# Minibinder mutations against an archaeal 4'-phosphopantetheinyl transferase domain

The target is a 4'-phosphopantetheinyl transferase domain-containing protein from Archaea.

Target sequence: MTIKNRGVIGVGIDIEDISRFRKMSFNKNKEFYRKIFTDNEINYCTKKINLAQHFTARFCAKEAFIKAFPKTSKNKLPNYKDIEILTINGKPLVKYHNKMYNLSISHDKDKAVAVVIIT

Starting binder: MEKELKELKKELKKSENPVEALVKIAVKIAKEYAKKNKDVHSPEMQAFQKEMAKIVIKYLKENQ

A model of the two together, with the target as the first chain:
Amino acid sequence: MTIKNRGVIGVGIDIEDISRFRKMSFNKNKEFYRKIFTDNEINYCTKKINLAQHFTARFCAKEAFIKAFPKTSKNKLPNYKDIEILTINGKPLVKYHNKMYNLSISHDKDKAVAVVIIT
Amino acid sequence: MEKELKELKKELKKSENPVEALVKIAVKIAKEYAKKNKDVHSPEMQAFQKEMAKIVIKYLKENQ
């Protein structure tokens, strides 16, 4: 994928508290999690010791993508489950409708931050 | 913010992948801001997120 000859369509930034997903554990809130995360994301995150951090990072990335997504007259915002956060060679990316988008995620003990740029 | 924006502009001019570099730098700036501000839902935090996105778009358009 090349970004040459095209301007930036959108930029989204999101910041989320990790405590949100720490308090709403996956095992007691499976239906909520399945509304937001893909099966692949759930399988990946639930194998981690700090699973709340991994879920928060992905939620944060999805929110940043939605904020970056171009708004039409109909306001067709992406559905959470259609957005998938992947890691390829250690690099996180957003996958949406067979396209990959630039993503960066960072966190400390309390918060996650994500930035998405759509070109 | 001014110091970080000046560094951002220099990094964009040097990078073979300016969008990728910008994403990483923007995350770094946002993370440092979030450390100083406790309430994610505050009007100040929400305004920061919107303003930062506008600045990033502006720099990308100016450096194409």

All structures and outcomes here come from computational prediction, and none has been measured.

## Lys31 to Met

Lys31 to Met is predicted to bind better than the starting design. On the binder's second helix, lysine hydrogen-bonds to target Ser106 and the His107 backbone. Methionine instead lies against both, plus Ala112 and Val113, while binder Lys38 loses a backbone hydrogen bond to target Lys111. A flexible, nonpolar chain probably suits this partly hydrophobic patch. This candidate becomes the current lead.

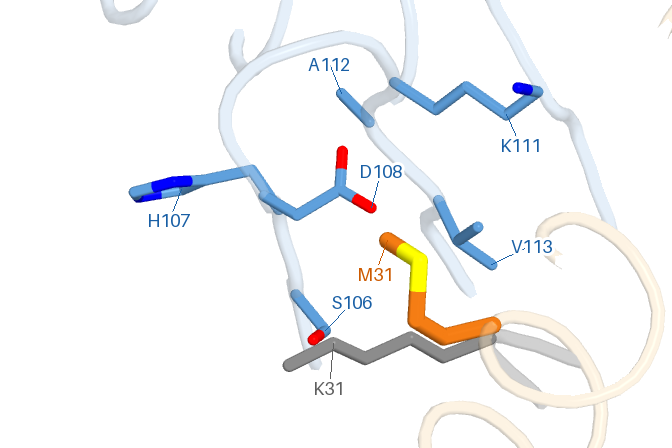
Lys31 to Met near target Ser106, His107, Ala112 and Val113, with the old side chain gray, the new orange and the target blue. In every panel, a dashed line is a polar contact in that particular model; the description keeps to bonds found in a majority of the models.

## Ala26 to Ser, Lys35 to Leu, Leu60 to Gln

With Ala26 to Ser, Lys35 to Leu and Leu60 to Gln, predicted binding is weaker. Ser26 still meets target Val115, and Leu35 rests on target Asp108, which lysine only grazed. On the third helix, Gln60 gives up leucine's contacts with target Val8 and Ile117. That lost hydrophobic packing may contribute, but the three effects cannot be separated.

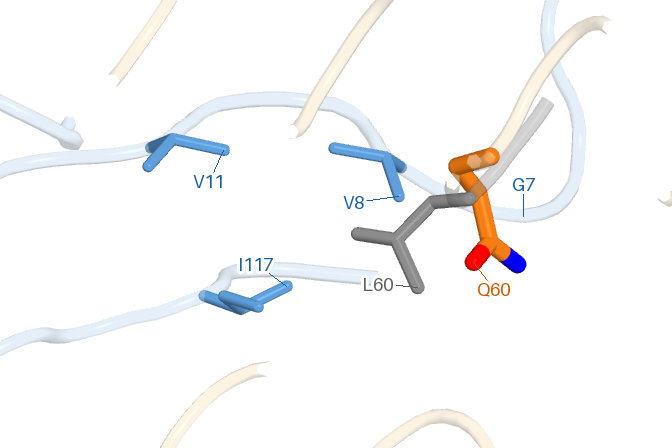
Leu60 to Gln beside target Val8, Val11 and Ile117.

## Glu20 to Asp, Lys24 to Leu, Ala53 to Leu

The calculation disfavors Glu20 to Asp, Lys24 to Leu and Ala53 to Leu together. Asp20 keeps the salt bridge to target Lys91, and position 24 still only brushes target Ser104. Leu53 adds Gly12 to alanine's target partners, Val11 and Ile13, while binder Val19 loses target Asn102. Leucine may be too bulky against this strand.

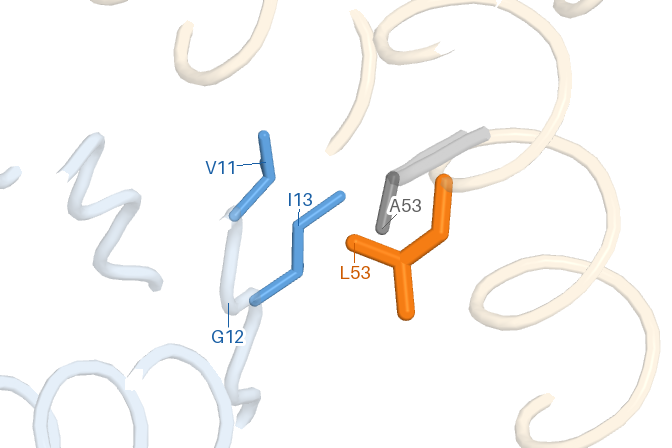
Ala53 to Leu along target Val11, Gly12 and Ile13.

## Ile57 to Pro

Ile57 to Pro leaves predicted binding unchanged. Proline retains isoleucine's contact with target Val11 and adds Val8, while binder Val23 loses target Val115. Proline usually strains a helix, but may be tolerated this near the chain's end. The lead keeps Ile57.

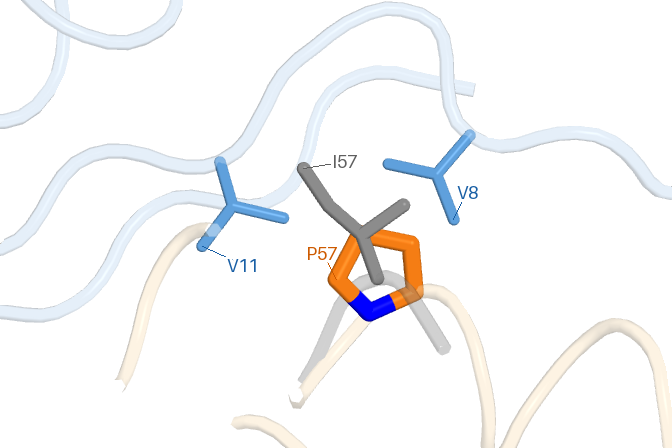
Ile57 to Pro next to target Val8 and Val11.

## Glu20 to Val, Ile57 to Val, Leu60 to Glu

A candidate with Glu20 to Val, Ile57 to Val and Leu60 to Glu is predicted to bind worse. Val20 cannot form the salt bridge to target Lys91. Val57 stays on target Val11, while Glu60 keeps target Val8 but loses Ile117. Either the missing ion pair or an acid beside hydrophobic residues could be responsible.

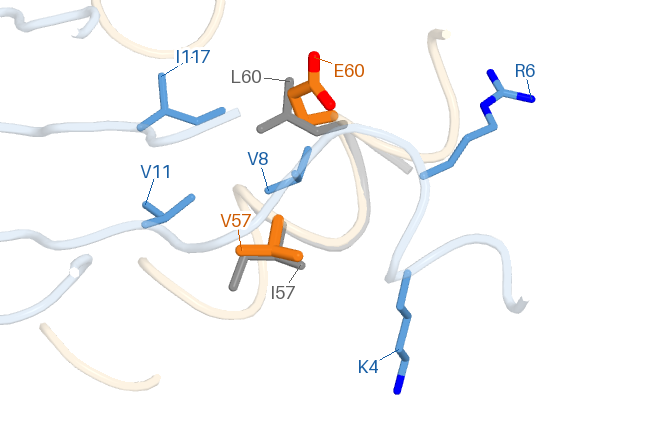
Leu60 to Glu and Ile57 to Val near target Val8, Val11 and Ile117.

## Leu60 to Lys

Leu60 to Lys is predicted to be harmless, and Leu60 stays. Lysine leaves target Val8 and Ile117 and merely skims Thr119. Elsewhere, binder Met45 and Phe48 gain target Ile13, Val23 loses target Val115, and Val40 trades target Asp17 and Lys111 for Asp14. These shifts may compensate, so losing leucine's packing is not necessarily costly.

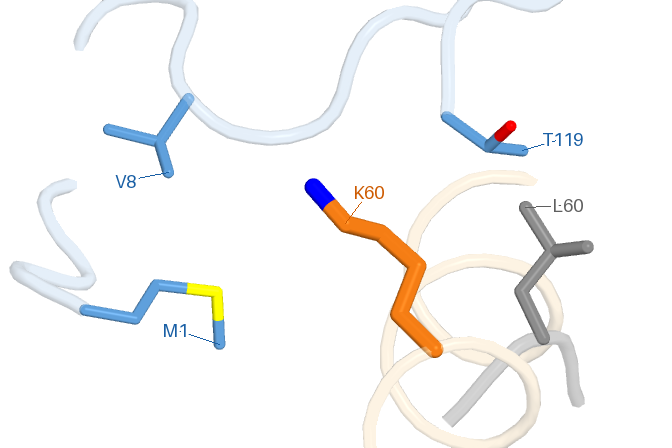
Leu60 to Lys near target Met1, Val8 and Thr119, with the old binder overlaid on the new pose.

## Glu20 to Leu, Ala26 to Leu, Lys35 to Leu

Predicted binding is greatly reduced by Glu20 to Leu, Ala26 to Leu and Lys35 to Leu. The salt bridge to target Lys91 disappears, Leu26 takes alanine's place against target Val115, and Leu35 hardly reaches target Asp108. A new hydrogen bond from binder His41 to target Glu16 does not make up the difference. Lost charge pairing and crowding at 26 are both plausible causes.

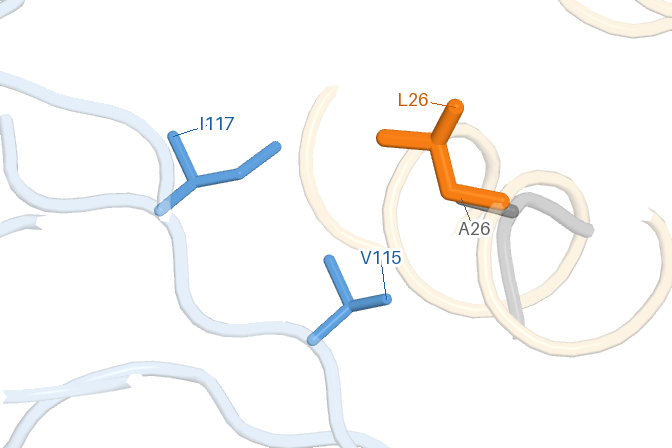
Ala26 to Leu by target Val115 and Ile117.

## Glu20 to Asp

On its own, Glu20 to Asp makes no real difference to predicted binding, so Glu20 remains. The shorter acid still pairs with target Lys91, suggesting that charge matters more than reach. It also points to Leu24, Leu53 or their combination as the problem in the earlier candidate containing Asp20.

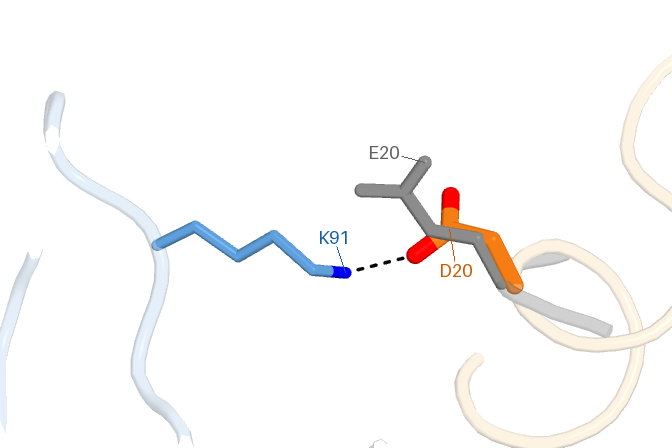
Glu20 to Asp facing target Lys91.

## Leu22 to Asn

The calculation is indifferent to Leu22 to Asn, which is not kept. Leucine leans on target Ile117, whereas the polar asparagine finds no lasting partner; binder Ile57 meanwhile picks up target Val8. The leucine contact appears dispensable.

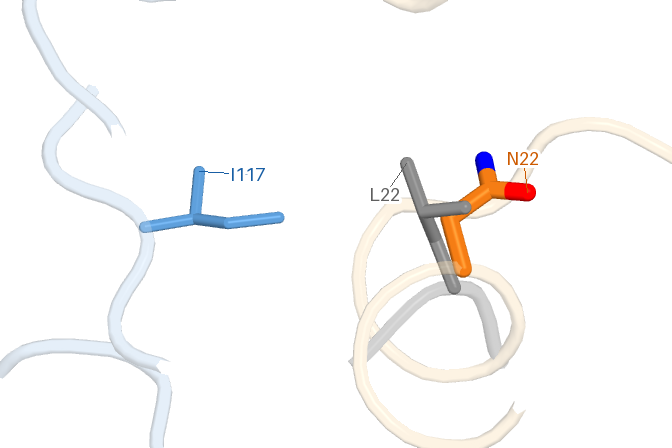
Leu22 to Asn near target Ile117.

## Lys35 to Phe, Met45 to Ala, Ala53 to Ser

Predicted binding holds level with Lys35 to Phe, Met45 to Ala and Ala53 to Ser, and none is adopted. Phe35 is as marginal to target Asp108 as lysine was. Ala45 loses target Ile15, and Ser53 keeps target Val11 but drops Ile13. Gains nearby, including binder Ala30 on target Val113 and Met31 on target Asp108, may offset those losses.

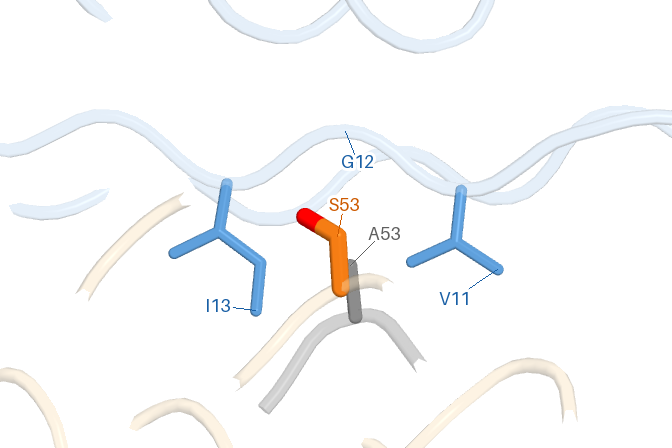
Ala53 to Ser along target Val11, Gly12 and Ile13.

## Leu60 to Ile

Leu60 to Ile improves predicted binding and joins Met31 in the current lead. Both side chains touch target Val8 and Ile117, so the contacts alone do not explain the gain. Isoleucine branches closer to the backbone and may fit these hydrophobic neighbors more snugly.

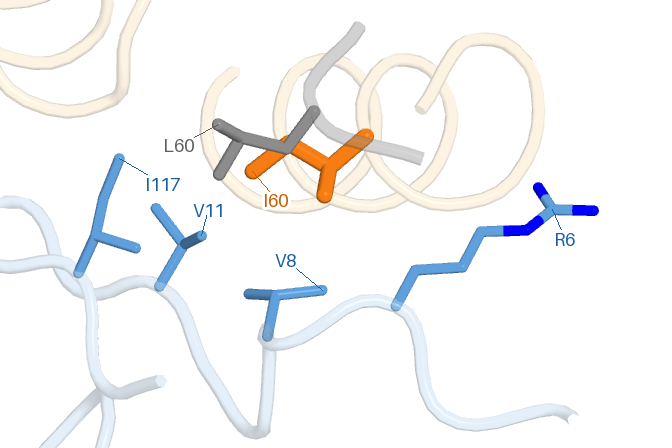
Leu60 to Ile near target Val8, Val11 and Ile117.

## Val19 to Ala

With Val19 to Ala, predicted binding is about the same, and the lead is unchanged. The smaller side chain keeps target Asn102 but no longer reaches Ile117. Binder Val23 gains target Asn102, while Met31 loses target Ala112. Position 19 seems not to need valine's bulk.

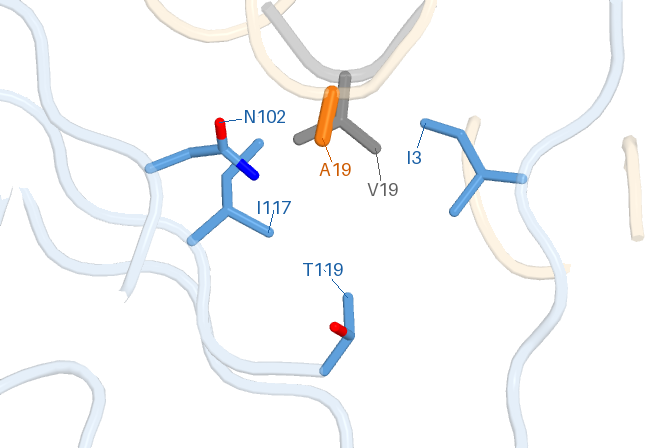
Val19 to Ala near target Asn102 and Ile117.

## Ala53 to Val

Ala53 to Val is predicted to be harmful. In the current lead, alanine touches only target Val11; valine also reaches Ile13, and binder Lys35 settles on target Asp108. The added contacts do not account for the decline. Valine's lower helix propensity or a tight fit in this background might.

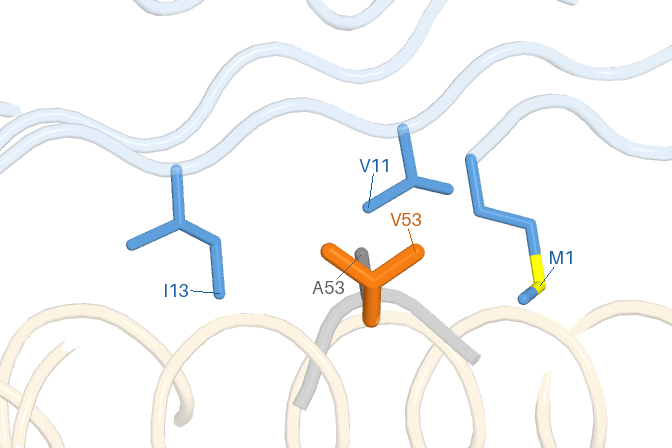
Ala53 to Val beside target Val11 and Ile13.

## Asn17 to Ile, Tyr33 to Glu, Ala53 to Val

Combining Asn17 to Ile, Tyr33 to Glu and Ala53 to Val gives stronger predicted binding, and all three enter the lead. Neither loop position 17 nor helix position 33 holds a steady target contact before or after. Val53 again spans target Val11 and Ile13.

Binder His41 gains a hydrogen bond to target Glu16, and Lys61 reaches target Ile9. Meanwhile, binder Gln49 loses its hydrogen bond to target Lys67, Met45 loses target Ile15, and Ile60 loses target Ile117. Since Val53 alone was disfavored, one or both companions seem to act indirectly, perhaps by adjusting how the helices sit.

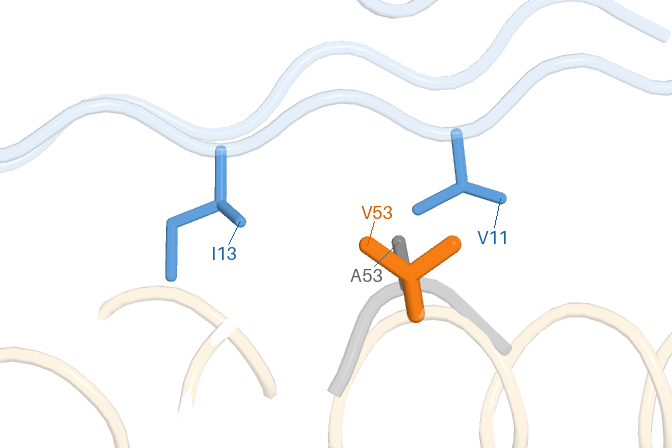
Ala53 to Val against target Val11 and Ile13.

## Val23 to Asn

Val23 to Asn is neutral for predicted binding and is not carried forward. Valine covers target Asn102, Leu103, Ser104 and Ile117. Asparagine keeps the last two, adds Val115 and hydrogen-bonds to its backbone. That bond may repay the cost of placing a polar group against these strands.

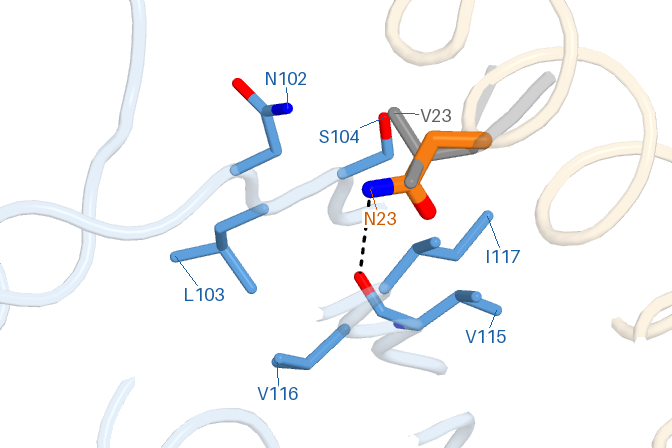
Val23 to Asn among target Asn102, Leu103, Ser104, Val115 and Ile117.

## Val19 to Asn, Val27 to Ala, Asn37 to Ser

The calculation favors Val19 to Asn, Val27 to Ala and Asn37 to Ser, and the lead takes all three. Asn19 keeps target Ile117 but loses Asn102, and loop residue Ser37 preserves a backbone hydrogen bond to target Lys111. Val27 touches target Ser104 to Ser106 and Val113 to Val115, whereas alanine retains only Ser104 and Val115.

Binder Val23, Met31 and Ile60 gain target Val116, Lys111 and Ile117, respectively. A smaller residue at 27 may let the helix settle closer, though no mutation here is tested alone.

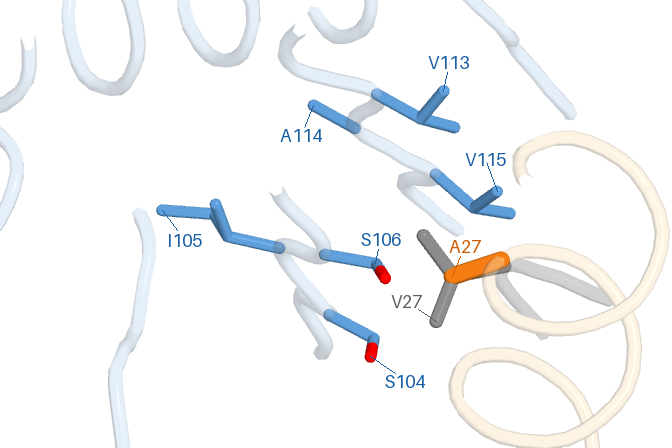
Val27 to Ala over target Ser104, Ser106, Val113 and Val115.

## The resulting design

This last candidate is the best overall. It carries Ile17, Asn19, Ala27, Met31, Glu33, Ser37, Val53 and Ile60, and is predicted to bind far better than the start, with a confidently modelled interface.

Final binder: MEKELKELKKELKKSEIPNEALVKIAAKIAMEEAKKSKDVHSPEMQAFQKEMVKIVIKYIKENQ

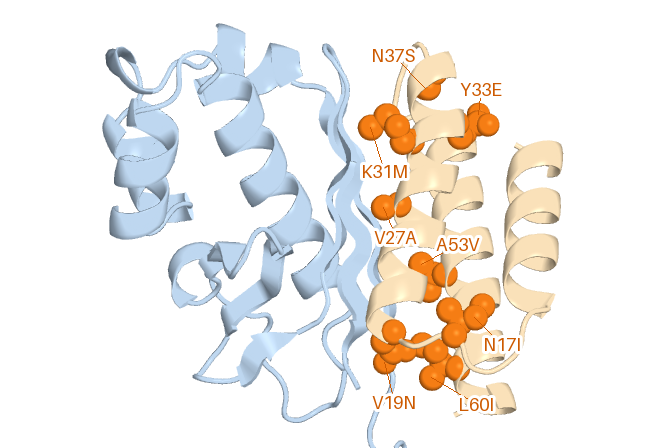
The final complex, with the target pale blue, the binder pale orange and mutated side chains as orange spheres.

## What this target wants

The predictions favor two helices laying mostly nonpolar side chains across the target's strands. Binder positions 23, 26, 27, 30 and 31 cover the surface around target Ser104, Val113, Val115 and Ile117, while 52, 53, 56 and 57 cover target Val11 and Ile13. Met31 and Ile60 have the clearest support, each helping alone. Alanine suits 26 and 27 in the best design, and 23 accepts valine or a hydrogen-bonding asparagine.

Among polar contacts, the favored designs keep an acid at 20 opposite target Lys91, and the best has loop hydrogen bonds to target Lys111 and Glu16. Positions 19, 22 and 57 tolerate change.

Be wary of nonpolar residues at 20, leucine at 26 or 53, and glutamine or glutamate at 60, although each was disfavored only in combination. Avoid adding bulk just to gain contacts: Val53 is predicted to hurt alone and is favored only alongside Ile17 and Glu33.